Biochemist: The target is a type-4 EIIB domain from a Bacillota phosphotransferase system, the machinery that imports and phosphorylates sugars.

Its sequence: MKEIVFTRIDDRLIHGQVMTAWLQLSKASEVVISDDKTAKDSFMTMIMKGSMPAKIGLKVLSTDEAADYLNSEGANGKVFLLVKTPMELEKLTNKGVKIPSVCVGGMGAKAGREVLYRNISANEEERQSLKALAQNGMDVFIQVLSEDTPMKLQEVLK

The starting minibinder: SLTLRELIKELFRLFAKTLLELFYAFEEYENKKEIMSEREAYRIYIREVRRQTRIFIRKVREALRRF

Where do they meet?

Structural biologist: The binder's first helix lies across a largely hydrophobic target helix spanning F43 to S51, and reaches target loops at R12 to G16 and A109 to A111. All structures and binding effects here are computed estimates that experiments would have to confirm.

Biochemist: The binder's R13 rests against target S51. What does R13L do?

Structural biologist: Predicted affinity falls sharply. No reliable pose emerges, so I can only infer that arginine's reach or charge matters here.

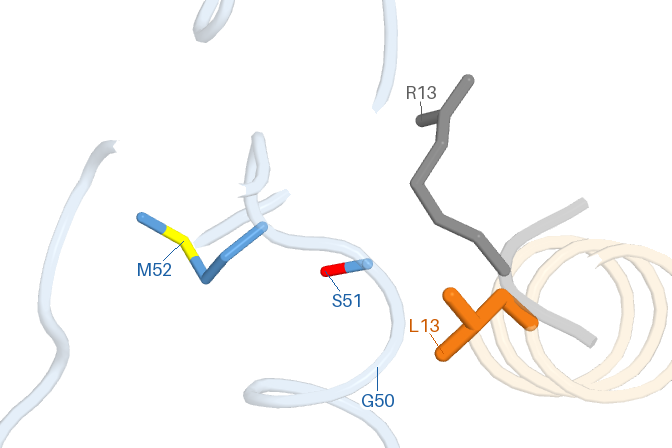
R13L near target G50, S51 and M52, with the old side chain gray, the new one orange and target residues blue. Here and below, any dashes link polar atoms that lie close in one sampled model; a bond that most other predictions lack is treated as absent in the text.

Biochemist: Suppose R13L comes with F23E, replacing a ring that touches target M44?

Structural biologist: That mutant ranks worse than the start, which remains the working design. The pose is again uncertain, leaving the effect of F23E unclear.

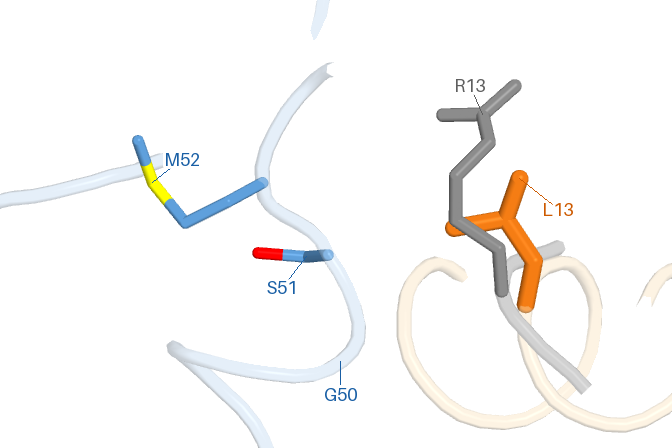
R13L beside target G50, S51 and M52.

Biochemist: Binder E21 touches target H15 and hydrogen-bonds to the G16 backbone, while binder E28 forms a salt bridge with target R12. What about E21D with E28D?

Structural biologist: Predicted affinity hardly moves, so neither is kept. The H15 contact goes, but the hydrogen bond and salt bridge survive, suggesting that shorter acids can do much the same job.

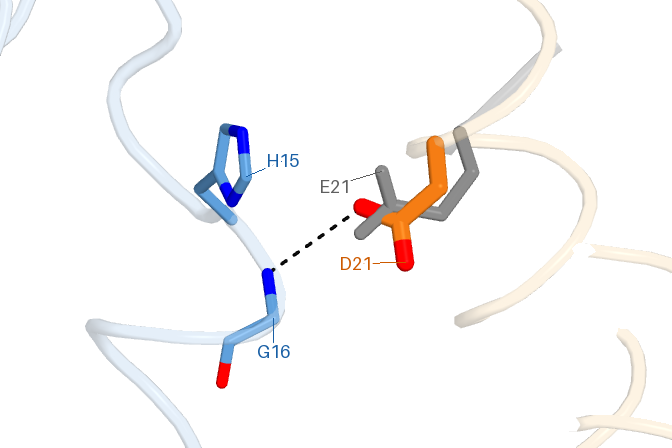
E21D beside target H15 and G16.

Biochemist: Binder I35 sits against target A109, K110 and A111. How does I35T fare?

Structural biologist: It is expected to hurt. Threonine makes no lasting contact, and binder N31 loses target K110 too. A larger, nonpolar side chain probably holds this end of the helix against the loop.

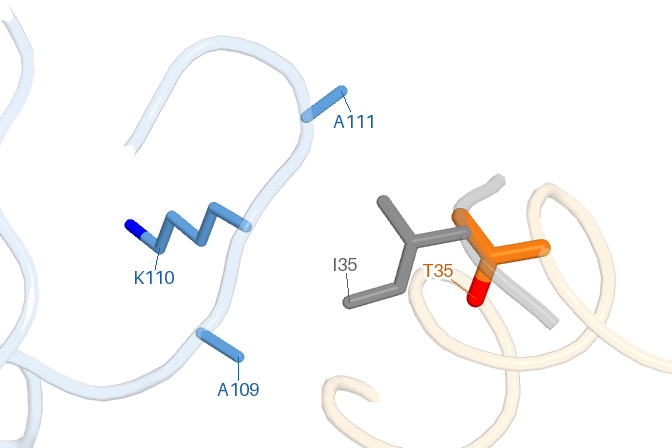
I35T by target A109, K110 and A111.

Biochemist: Now F12L, A16Y and L20Q together. Binder F12 grazes target G50, A16 meets target G50 and S51, and L20 lies on target I47 and M48.

Structural biologist: The combination ranks worse. Binder L12 sits clear, while Y16 adds target M46 and I47. Binder Q20 hydrogen-bonds to target S51 and the I14 backbone but loses M48, and binder Y24 loses its bonds to the target backbone. Extra bulk and polarity may disturb the fit, though no single edit can be blamed.

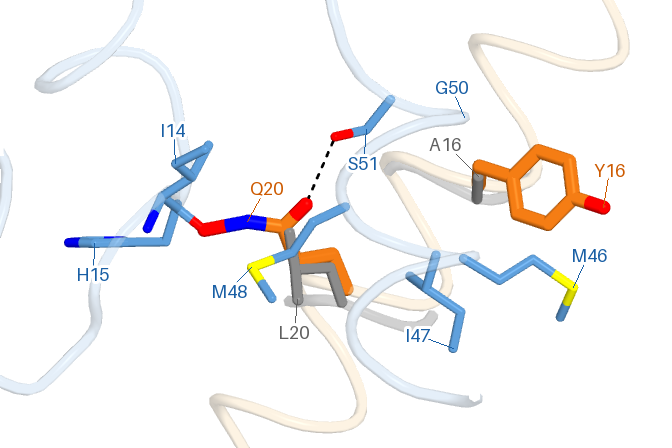
L20Q and A16Y among target I14, M46, I47, M48, G50 and S51.

Biochemist: And L20M alone, at that contact with target I47 and M48?

Structural biologist: Predicted affinity falls. Methionine keeps both partners and adds target I14, and binder E21 gains a salt bridge to target R12, so the contacts don't explain it. Perhaps leucine's shape simply fits better.

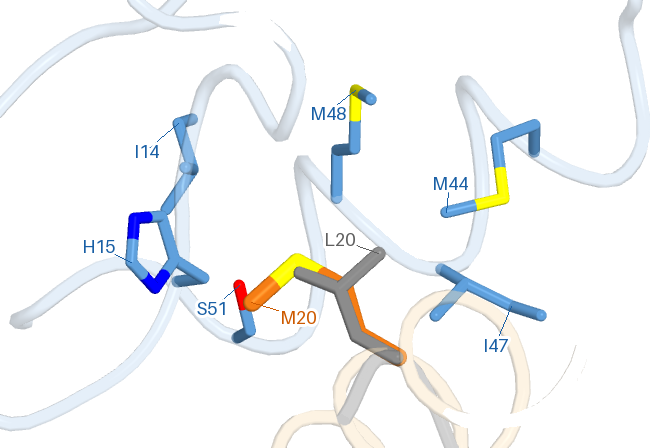
L20M near target I14, I47 and M48.

Biochemist: Take L20I, E21D and E28R, changing the binder's contacts with target I47 and M48, H15 and G16, and R12, respectively.

Structural biologist: Together they are expected to hurt. Binder I20 and D21 keep those partners, but R28 puts a positive charge beside target R12, and binder Y24 loses target I14 and H15. Repulsion is plausible, though the edits aren't separated.

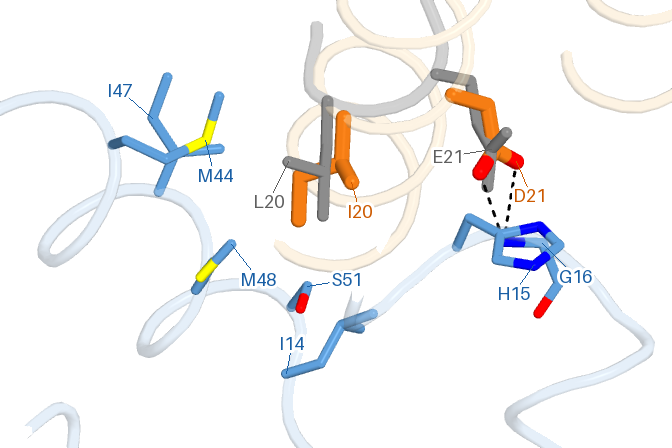
L20I and E21D near target H15, G16, I47 and M48.

Biochemist: What happens with A16G, where the binder's alanine meets target G50 and S51?

Structural biologist: It ranks worse. Glycine only brushes target I47 and S51. The methyl group probably fills a small gap, and alanine also favors a helix more than glycine does.

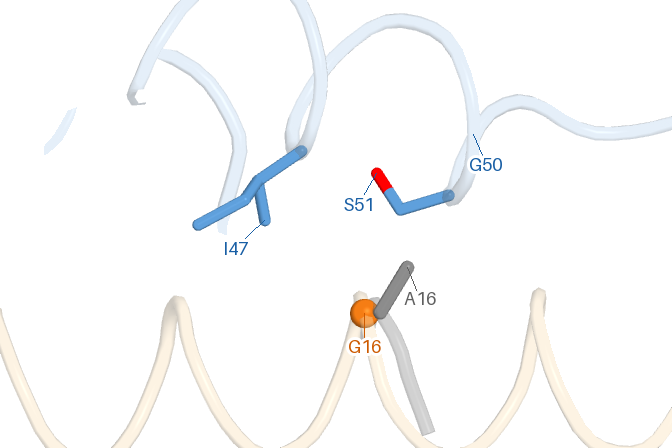
A16G opposite target I47, G50 and S51.

Biochemist: E28Q removes the charge from the binder's salt bridge with target R12. What follows?

Structural biologist: Predicted affinity rises, and this becomes the working design. Glutamine still lies against target R12. The contacts don't account for the gain, though a neutral amide may cost less to strip of water than an acid.

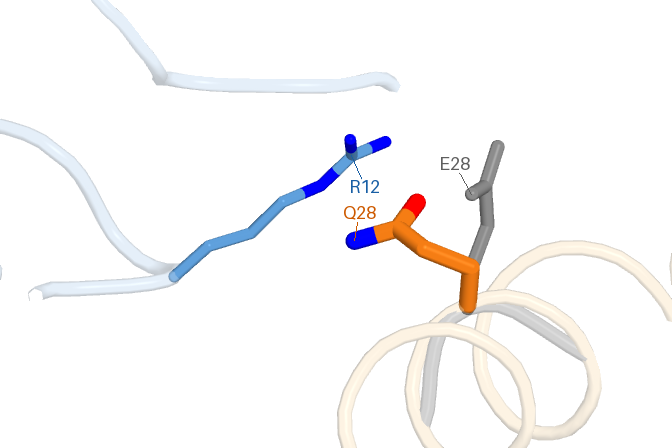
E28Q beside target R12.

Biochemist: On that design, consider R13H, Y24E and Q28K. Binder R13 touches target S51, Q28 touches target R12, and Y24 contacts target R12, I14 and H15, with hydrogen bonds to the backbone.

Structural biologist: This mutant ranks far worse. Binder H13 bonds to the target's G50 backbone and E24 pairs with target R12, but K28 brings a like charge near that arginine. Binder I35 also loses target A109 and K110. Repulsion and the loss of binder R13 could both contribute.

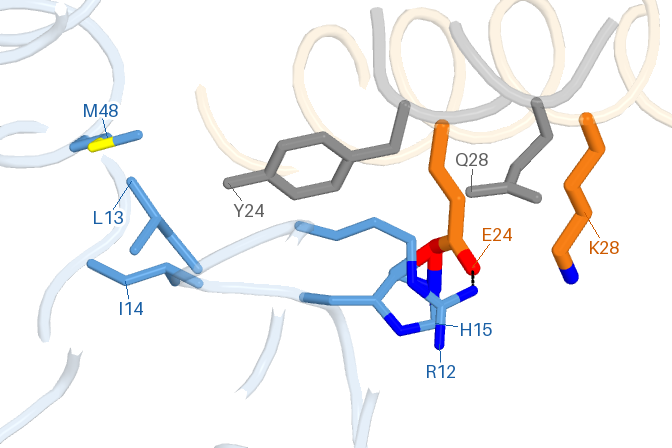
Y24E and Q28K near target R12, I14 and H15.

Biochemist: How about K17M with T18F? Binder K17 now only skims target T20 and S51, and T18 has no lasting contact.

Structural biologist: The pair is expected to help, and both join the working design. Binder M17 settles against target H15, M19 and S51, while F18 stays off the target. An uncharged, flexible chain may suit that partly nonpolar patch, but I can't exclude a contribution from F18.

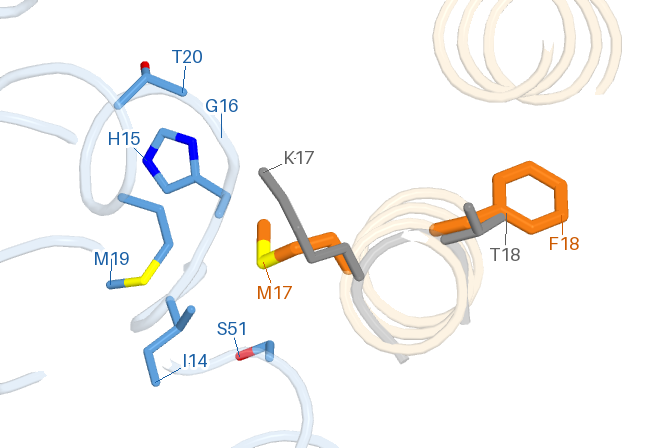
K17M and T18F, with target H15, M19, T20 and S51.

Biochemist: Here binder F23 covers target F43, M44 and I47, and Y24 leans on target R12. What of F23W with Y24H?

Structural biologist: It ranks about the same and isn't kept. Binder W23 retains only target M44, while H24 adds target H15 and hydrogen bonds to the R12 and I14 backbone. Losses and gains may cancel.

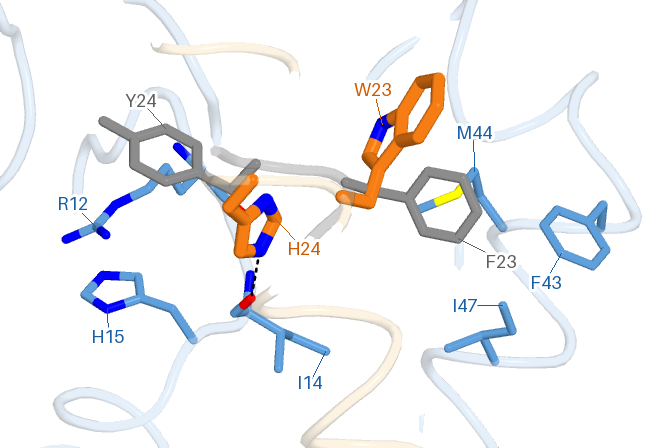
Y24H and F23W near target R12, I14, H15, F43, M44 and I47.

Biochemist: The binder's I44, in its second helix, has no regular target partner. What does I44E do?

Structural biologist: Predicted affinity is essentially unchanged, so isoleucine stays. Glutamate finds no partner either, as expected this far from the interface.

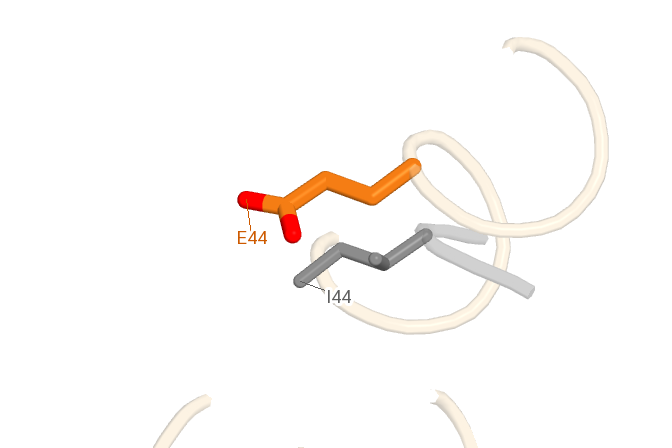
I44E, with no target residue close enough to draw.

Biochemist: And Y24D, replacing the ring that leans on target R12?

Structural biologist: It ranks about level with the working design and is set aside. Aspartate keeps the contact and adds a salt bridge to target R12, which perhaps just compensates for the lost ring.

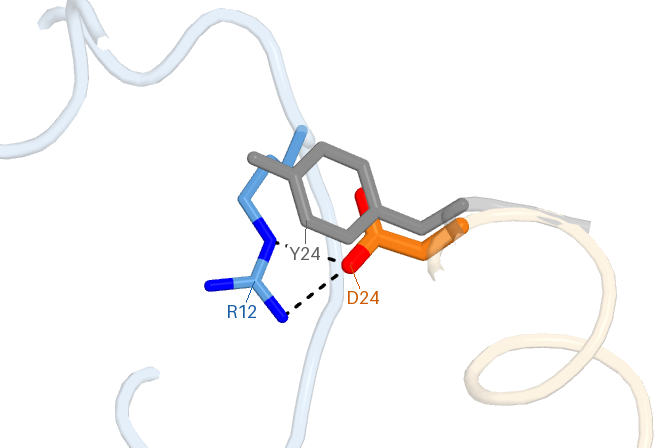
Y24D beside target R12.

Biochemist: Next come R13F, A16T and E34F. Binder R13 lies along target S51 and M52, A16 meets target G50 and S51, and E34 grazes target A111.

Structural biologist: Predicted affinity falls steeply. With no trustworthy pose, I can't describe new contacts or divide the blame, although the result fits the other replacements of binder R13.

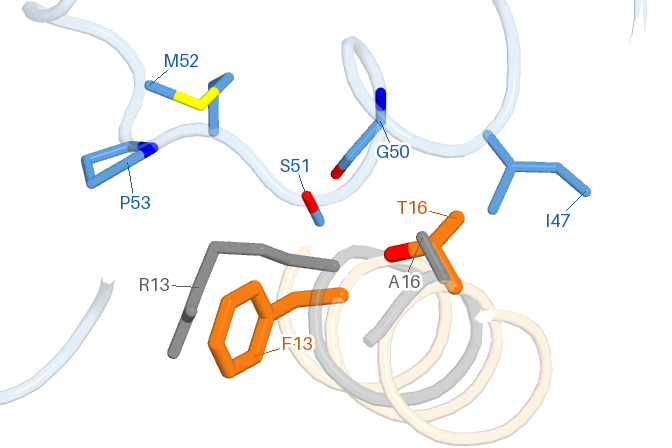
A16T and R13F near target I47, G50, S51 and M52.

Biochemist: What about R13Y by itself, at that contact with target S51 and M52?

Structural biologist: It is expected to hurt badly. Tyrosine keeps target S51 but loses M52, and binder M17 loses target H15. As with leucine, histidine and phenylalanine, it seems unable to stand in for a long, flexible, charged side chain.

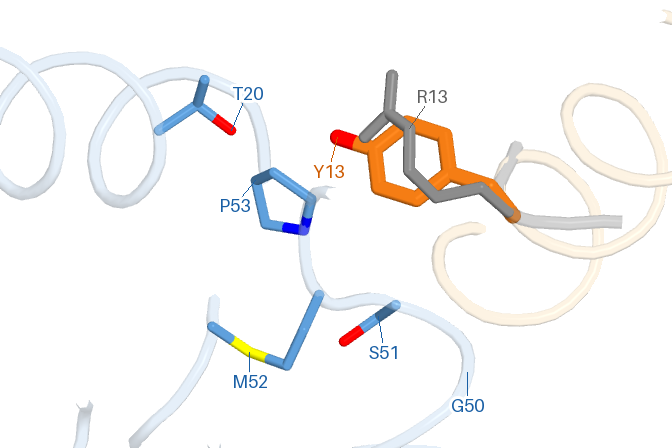
R13Y beside target G50, S51, M52 and P53.

Biochemist: Suppose Y24D comes with L2M and F26R? Binder Y24 touches target R12, while L2 and F26 have no lasting contacts.

Structural biologist: That mutant ranks better, and all three edits enter the working design. Binder D24 forms its salt bridge, Q28 regains contact with target R12, and F12 meets target G50. Since Y24D alone made little difference, the gain apparently needs one or both of the other edits. Neither touches the target, so their effect is probably indirect.

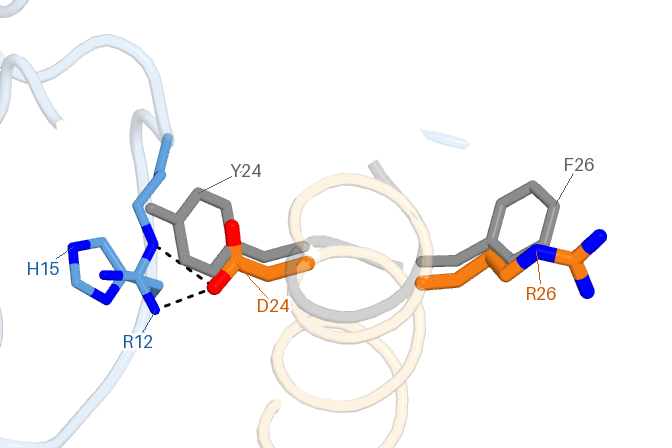
Y24D and F26R, with target R12 and H15.

Biochemist: Binder M17 now rests on target G16 and S51, and Q28 on target R12. How do M17R and Q28Y fare together?

Structural biologist: Predicted affinity falls, so both are dropped. Binder R17 hydrogen-bonds to target S51 and the I14 backbone, but Y28 scarcely reaches target R12, and binder L20 loses target I47. The new bonds may not repay the lost packing.

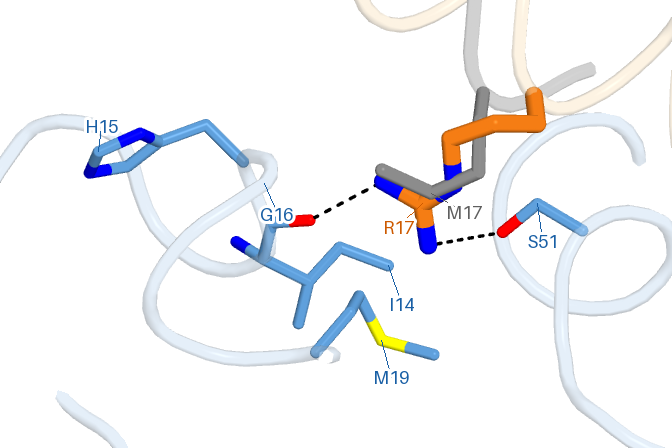
M17R among target I14, G16, M19 and S51.

Biochemist: Which design comes out best overall?

Structural biologist: The one carrying L2M, K17M, T18F, Y24D, F26R and E28Q. It ranks far better than the start, and its interface is predicted with confidence.

Its sequence: SMTLRELIKELFRLFAMFLLELFDAREQYENKKEIMSEREAYRIYIREVRRQTRIFIRKVREALRRF

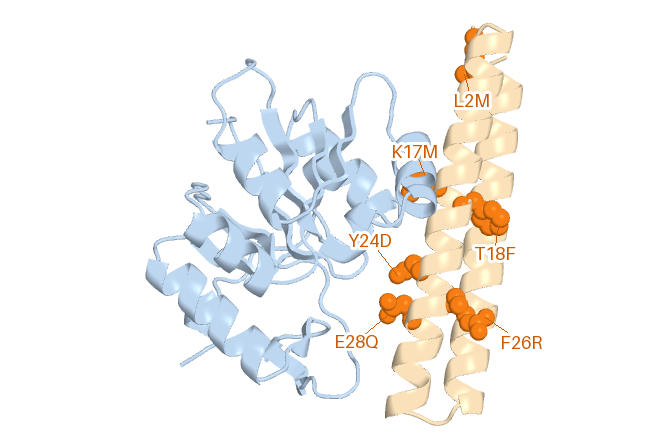
The final complex, with the target pale blue, the binder pale orange and side chains that differ from the start as orange spheres.

Biochemist: So what does this target want from a binder?

Structural biologist: The predictions favor one helix bridging the hydrophobic patch and both loops. Keep binder R13 against target S51 and M52, since every mutant replacing it ranks worse. Small A16 suits target G50 and S51, while binder L19, L20 and F23 supply nonpolar cover for target F43, M44, I47 and M48. Binder I35 holds the loop around target K110.

At the other loop, the predictions favor binder M17, though it arrives only with F18, and an acid at binder position 21 bonding to the target's G16 backbone. Beside target R12, binder position 24 accepts tyrosine or aspartate, and position 28 prefers neutral glutamine.

Avoid glycine at binder position 16, methionine at 20, threonine at 35 and probably a positive charge at 28. An added hydrogen bond or salt bridge does not by itself mean higher predicted affinity.